# Nanobody design against a WD40 repeat domain-containing protein

The target is a WD40 repeat domain-containing protein from Pseudomonadota.

Target sequence: AQPTAALFDRTSAVFTLGDGSIRFEGGERTDAHDGAILCAAVHPSGDGVVTGGDDGRLVWSRRGAEPAVLAEAKAQWIDAVDAAPASGLIAFSWGRTLSVIDTADTG

Starting nanobody, numbered sequentially along the chain: QVQLQESGGGLVQPGGSLRLSCAASGSDFSLYPMGWYRQAPGKQRELVAAIGTKGRTNYADSVKGRFTISRDNAKNTVYLQMNSLKPEDTAVYYCTARSILYRGTYWGQGTQVTVSS

This is the structural model for those sequences.
Amino acid sequence: AQPTAALFDRTSAVFTLGDGSIRFEGGERTDAHDGAILCAAVHPSGDGVVTGGDDGRLVWSRRGAEPAVLAEAKAQWIDAVDAAPASGLIAFSWGRTLSVIDTADTG
Amino acid sequence: QVQLQESGGGLVQPGGSLRLSCAASGSDFSLYPMGWYRQAPGKQRELVAAIGTKGRTNYADSVKGRFTISRDNAKNTVYLQMNSLKPEDTAVYYCTARSILYRGTYWGQGTQVTVSS
């Protein structure tokens, strides 16, 4: 699958692919989305990436772990995402809605 | 690169129907989220409908229940079926393909839809 973005988390390079998967430097691959990835940011912890897709999911992908669905929108794409490492916040959009997750509250 | 060509616009009476088509060329169409935007004179461009690579659809509230987006990956074509048309649907309609790479969004040249009695 063709790369759509590249980011560096605390560990190494992480690539988003056109088939909705994430590839980590070193070869590990995980199927983060059933659809295309539209946006990506490094998770506030520095471990892995958070991606939004046209499958309506906001997903956290890390080396050695199964993808974690952080949010899911019915009938909406996750169009934008950004993160604030100092505060542990993830901001994202779906349709005309803007939302924030505090990763300290989710564990 | 992706090139997009819209067709099917025209003049229609309120309550009527039109079907827009958008032919894509230049690469594997199945890898692109696709959409339709519209822009009326003096207004900002707005999303009308979008369809993901696995067929998940999304619609502006103003068109839900009246418009249907679909795709035929074998023909590299996306469609917008527009029913129960209203004068406020008058606009230039643009086909879009969301870039997989850092290129952003590809846009067609647009097709005019005019709803008038």

All structures and binding effects described here are predicted by computation, and none is measured in a laboratory.

## CDR1 and CDR2 at the target's loops

The first candidate carries K54H, and predicted binding moves downward. In the starting design, binder K54 in CDR2 rests against target D34. Histidine is shorter and mostly uncharged at neutral pH, so it may be a poorer partner for an acidic loop. The candidate has no reliable pose to test that reading, and the starting design remains the current lead.

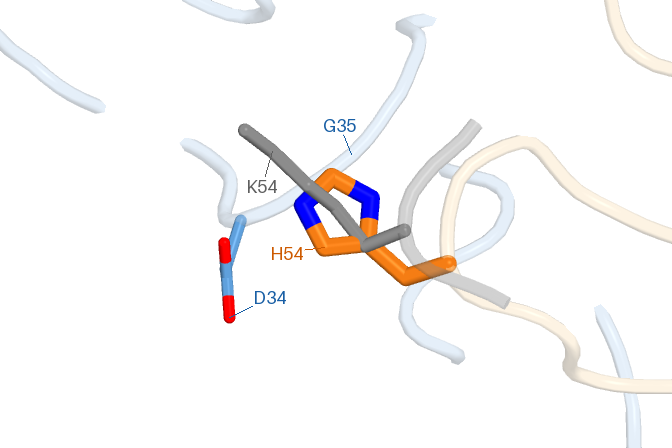
K54H beside target D34 and G35, with the old side chain in gray, the new one in orange and target residues in blue. Each close-up shows one of several predicted models, with close polar atoms joined by dashes; the description keeps to bonds found in a majority of the models.

Introduced into the current lead, G52W/Y102F produces a predicted loss in binding. Binder G52 only grazes target D54 and W77, while binder Y102 in CDR3 has no consistent contact. A tryptophan could crowd the spot that glycine occupies, but the complex is too uncertain to show this, and the two mutations are not tested apart. Both are dropped.

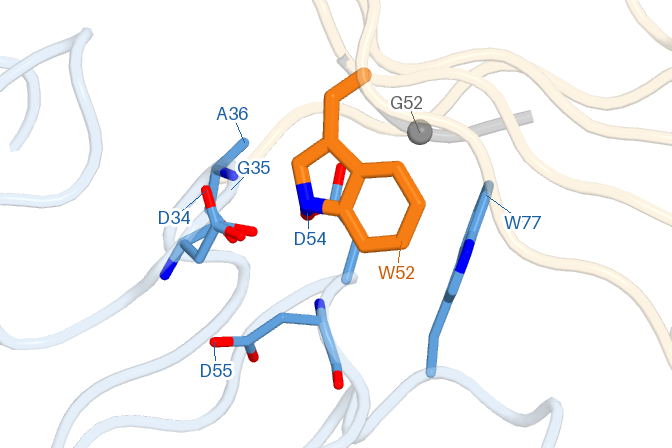
G52W with target D34, G35, A36, D54, D55 and W77.

For P33K/R56D, the computed effect on binding is unfavorable. Binder P33 in CDR1 lies against target A36 and W77. Binder R56 in CDR2 lies along target D55 and K74 and hydrogen bonds to the backbone of A73. The pair puts a charge at a nonpolar contact and replaces a long hydrogen-bond donor with a short acid near target D55. Either could hurt, and no dependable pose emerges, so the lead is unchanged.

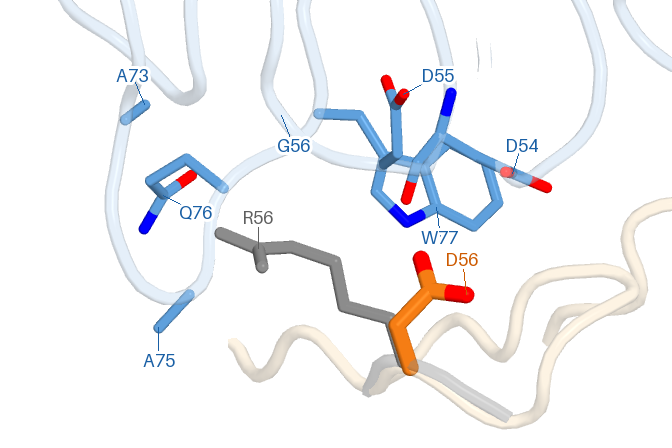
R56D, laid onto the earlier design's pose, with target D54, D55, G56, A73, A75, Q76 and W77.

## CDR2 and CDR3 across the loops and strands

Think of K54R/R98L as a predicted downgrade to binding. Arginine preserves the positive charge of binder position 54, next to target D34. Binder R98 in CDR3 leans on target L38, which might seem a natural partner for leucine, but leucine gives up arginine's reach, charge and hydrogen bonding. With the candidate's placement uncertain, the loss cannot be assigned to either mutation, and the pair is set aside.

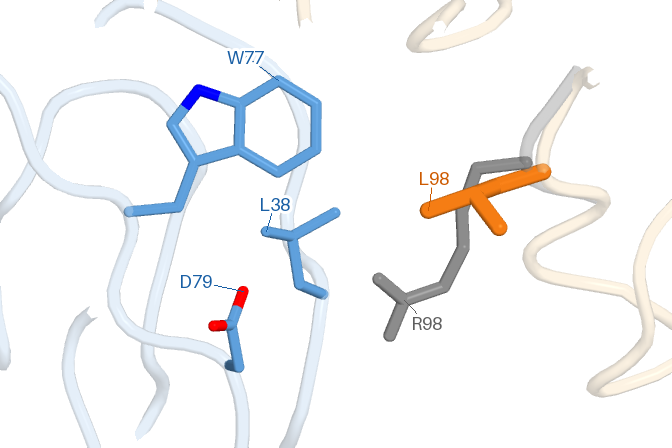
R98L, laid onto the earlier design's pose, with target L38, W77 and D79.

Consider G52N/K54R. Relative to the current lead, modelled affinity is lowered. Asparagine adds a side chain where binder G52 skims target D54 and W77, and may also restrict the backbone shapes open to CDR2. No trustworthy pose results. K54R has now appeared in two weaker candidates, but each has a second mutation that could account for the decline. The lead stays.

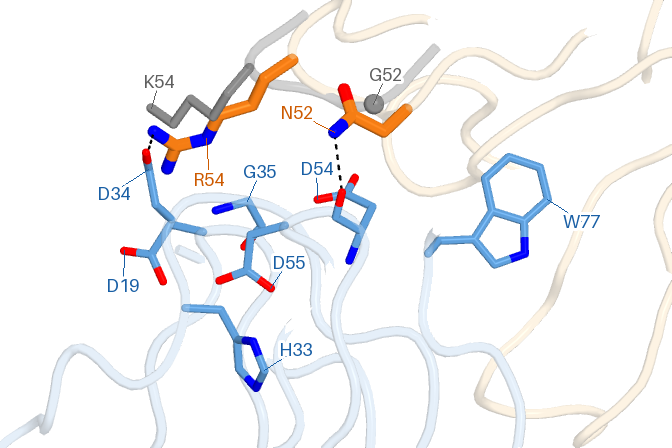
K54R and G52N with target D19, H33, D34, G35, D54, D55 and W77.

Applied to this binder, R98A/I100N is predicted to be detrimental to binding. In the lead, binder R98 meets target L38 and binder I100 meets target T4, both strand residues. Alanine removes most of one side chain and asparagine makes the other polar, which plausibly weakens the hold of CDR3 on these strands. The new contacts cannot be established, and neither mutation is kept.

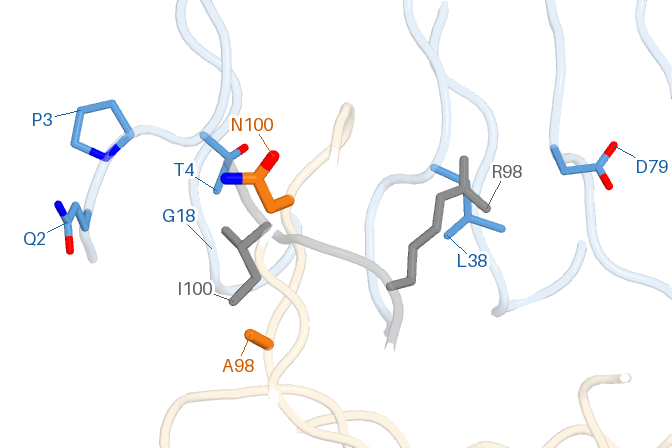
I100N and R98A with target Q2, P3, T4, G18, L38 and D79.

With R56Y/I100V, the direction of predicted binding is downward. Tyrosine removes the charge of binder R56 near target D55 and may be unable to reproduce its hydrogen bond to the A73 backbone. Valine shortens the binder side chain that touches target T4. These remain inferences, as the candidate does not settle into a clear pose, and the starting design still leads.

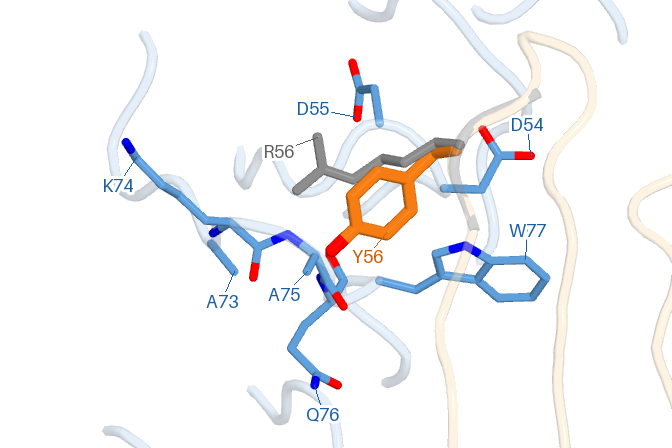
R56Y, laid onto the earlier design's pose, with target D54, D55, A73, K74, A75, Q76 and W77.

K54R/I100Y, introduced into the current lead, produces a gain in predicted binding. Binder R54 keeps the contact with target D34 and adds a salt bridge to it. The larger change is in CDR3: where binder I100 touched target T4, Y100 lies against A5, I37, L38, C39 and A40 and hydrogen bonds to the backbone of A40.

Tyrosine suits such a patch, offering a broad ring to nonpolar residues and a hydroxyl that can pair with exposed backbone. That makes it an attractive explanation, although the salt bridge arrives with it and neither mutation is isolated. Both are carried forward in the new lead.

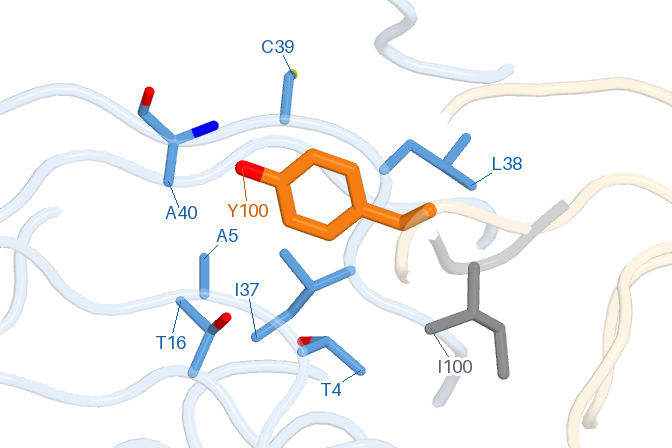
I100Y, with the old binder laid onto the new pose, among target T4, A5, T16, I37, L38, C39 and A40.

## Around target W77 and the I37–A40 stretch

The computed effect of P33S/Y100D on binding is strongly unfavorable. In the current lead, binder P33 contacts target A36, D54 and W77, and Y100 covers target A5 and the stretch from I37 to A40. Serine offers less nonpolar surface than proline, and aspartate would put a charge against a largely hydrophobic patch that takes the ring well. The model can no longer place the binder with confidence, and the pair is discarded.

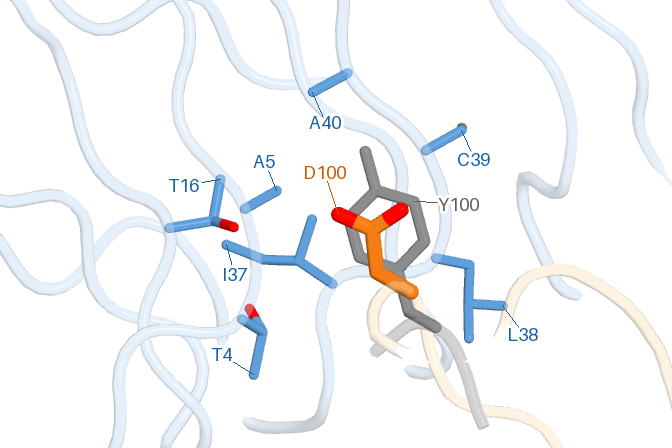
Y100D with target T4, A5, T16, I37, L38, C39 and A40.

Think of A50E as a major downgrade to predicted binding. This is a single mutation, so the effect belongs to binder position 50 in CDR2, where alanine sits against target W77. Glutamate is both larger and charged, and probably either crowds the indole ring or loses its water without finding a partner. No reliable pose distinguishes these possibilities. A50 stays.

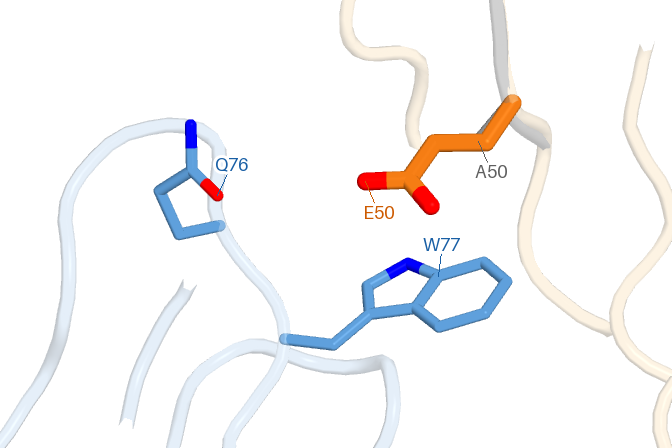
A50E, laid onto the earlier design's pose, with target Q76 and W77.

Next consider G52L/Y100I, which sharply lowers modelled affinity relative to the current lead. Leucine adds bulk where binder G52 brushes target D54 and W77. Isoleucine returns binder position 100 to its starting residue, removing the ring that spans target I37 to A40 and the hydroxyl available to the backbone there. The candidate's pose is unresolved, and crowding at one site and lost contact at the other could both contribute. The lead keeps G52 and Y100.

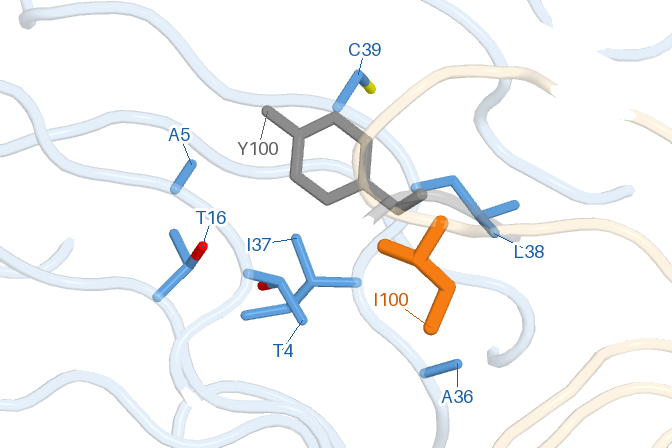
Y100I, laid onto the earlier design's pose, with target T4, A5, T16, A36, I37, L38 and C39.

## CDR2 at the K74–W77 loop

Applied on its own, N58Y is predicted to be beneficial for binding the target. Binder N58 touches target A75, whereas Y58 extends across both A75 and Q76. Nearby, binder R56 gains a hydrogen bond to the backbone of target D55. The larger ring appears to cover more of this loop and may help seat the rest of CDR2. With no accompanying mutation, the gain belongs to N58Y, and this candidate becomes the current lead.

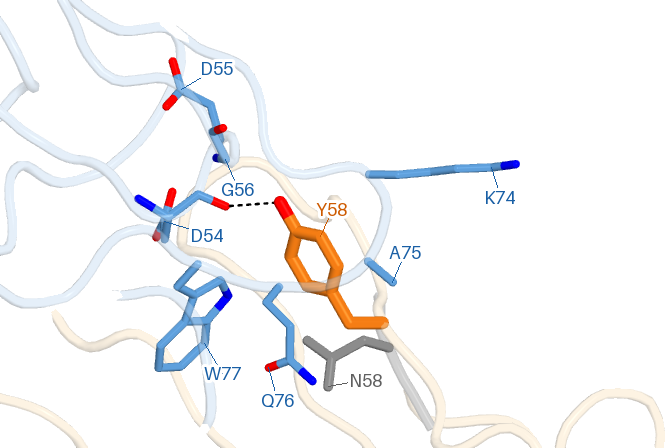
N58Y with target D54, D55, G56, K74, A75, Q76 and W77.

## CDR1 and CDR3 around target L38, W77 and D79

For G52N/R98E, predicted binding heads downward. Here the contacts can be compared directly. Binder N52 rests on target D54 and hydrogen bonds to its backbone, where glycine made only a glancing contact. Binder E98 keeps the contact with target L38 and adds W77, but loses the salt bridge that R98 makes with target D79 in the current lead.

Elsewhere, binder P33 reaches target L38, binder R54 reaches target G35, and binder Q44 hydrogen bonds to target R96. These additions do not make a better design. Placing an acid near target D79 is a plausible cost, although G52N also appears in an earlier weaker candidate and may share the blame. Neither is retained.

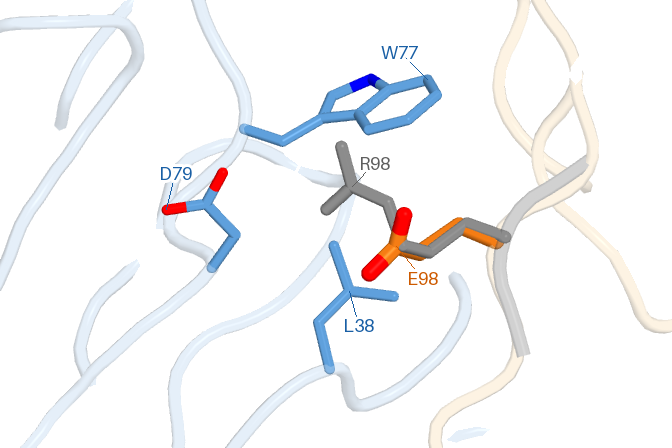
R98E with target L38, W77 and D79.

Introducing R98G/L101G into the current lead produces a large predicted loss in binding. It removes the binder side chain that lies on target L38 and pairs with D79, along with binder L101, which rests on target T4. The added glycines probably also loosen CDR3 on either side of Y100. No credible pose remains, and the lead is unchanged.

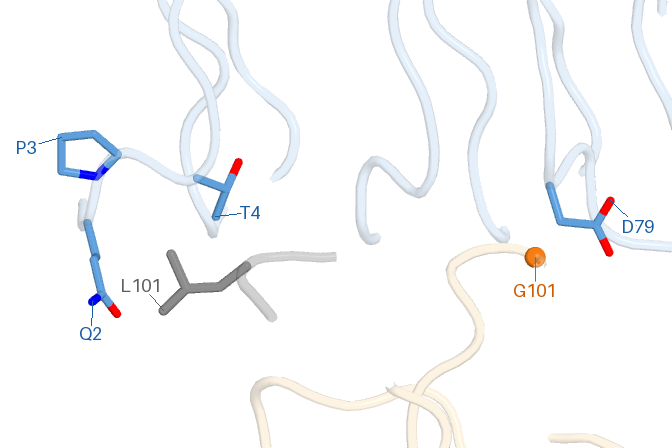
L101G, laid onto the earlier design's pose, with target Q2, P3, T4 and D79.

For P33L/R54K, the computed effect on binding is strongly favorable. Binder L33 keeps only target W77 from proline's contacts with A36, D54 and W77. Binder K54, the starting residue restored, gives up the salt bridge to target D34 but lies against both D34 and G35. Other contacts shift as well: binder L31 meets target G18, framework L47 meets target W77, and binder T53 meets target A36. Binder R56 stops packing against target D55, and binder R103 loses a hydrogen bond to the backbone of target T4.

The contacts at the mutated positions do not by themselves explain so large a gain. One reading is that the binder settles into a better fit, with leucines gathered around target W77. Neither mutation can take sole credit, and both pass into the new lead.

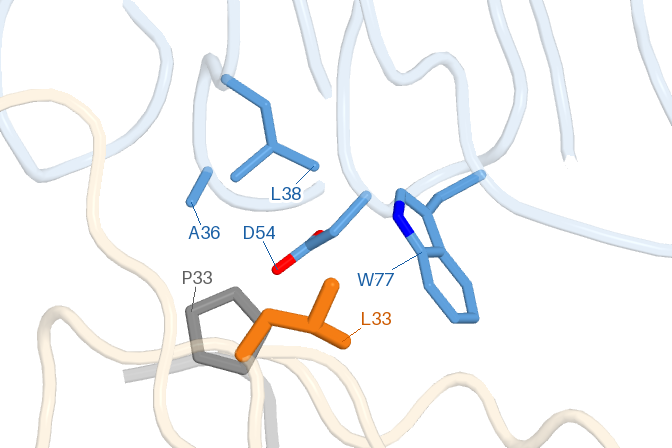
P33L with target A36, L38, D54 and W77.

Think of L31Q/R98N as a steep downgrade to predicted binding. Glutamine makes binder position 31 polar where leucine rests on target G18. In this lead, binder R98 lies against target L38 and D79, hydrogen bonds to their backbones and forms a salt bridge with D79. A short, neutral asparagine is unlikely to do all of that, though the uncertain pose leaves each mutation's share unknown. Both are dropped.

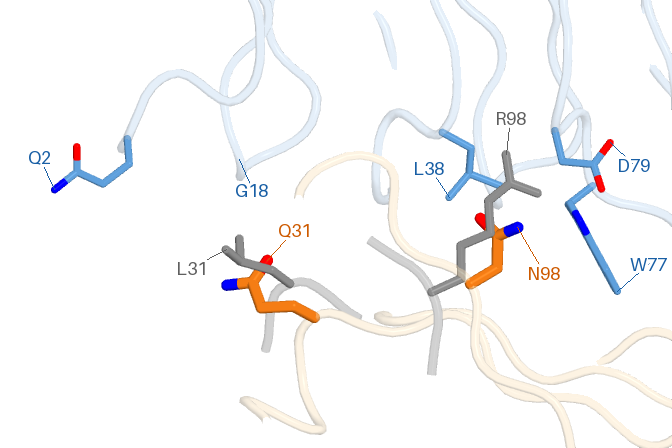
R98N and L31Q with target Q2, G18, L38, W77 and D79.

## The complete interface

The best design overall is the lead reached with P33L/R54K. It differs from the start by P33L/N58Y/I100Y, is predicted to bind far better, and has a confidently modelled interface.

Final nanobody: QVQLQESGGGLVQPGGSLRLSCAASGSDFSLYLMGWYRQAPGKQRELVAAIGTKGRTYYADSVKGRFTISRDNAKNTVYLQMNSLKPEDTAVYYCTARSYLYRGTYWGQGTQVTVSS

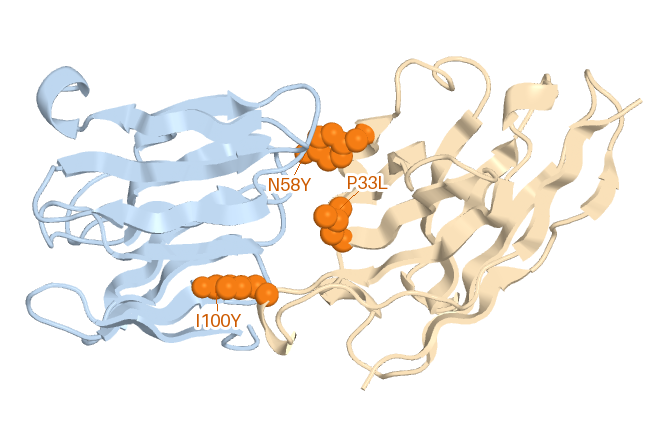
The whole final complex, with the target in pale blue, the binder in pale orange and side chains that differ from the start as orange spheres.

## What this target wants from a binder

The predictions favor nonpolar and aromatic cover for target W77, supplied by binder L33, L47, A50 and Y58. Position 50 does better with alanine than with glutamate. Tyrosine at 58 also spans target A75 and Q76 and, in the final model, hydrogen bonds to the backbones of target D54 and G56. These two preferences have the most direct support, since each comes from a single mutation.

On the strands, the models favor tyrosine at binder position 100, covering target A5 and I37 to A40 and bonding to the A40 backbone. They also favor the long, positive R98 between target L38 and D79. Binder L101 on target Q2 and T4, and binder L31 on target G18, add further nonpolar contact.

At the acidic loops, the favored side chains are basic or hydrogen bonding. Binder T53 bonds to target D54 and the A36 backbone, and binder R56 to the backbones of target D55 and K74. Binder position 54, beside target D34, accommodates lysine or arginine in successful leads and fares worse with histidine. Its salt bridge is absent from the best design.

The predictions argue against acids at binder positions 50, 56, 98 and 100, against trimming the contacting side chains of CDR3, and against replacing binder G52 or R98. Apart from position 50, these cautions rest on paired mutations, so they are best read as recurring or suggestive patterns that single mutations have yet to confirm.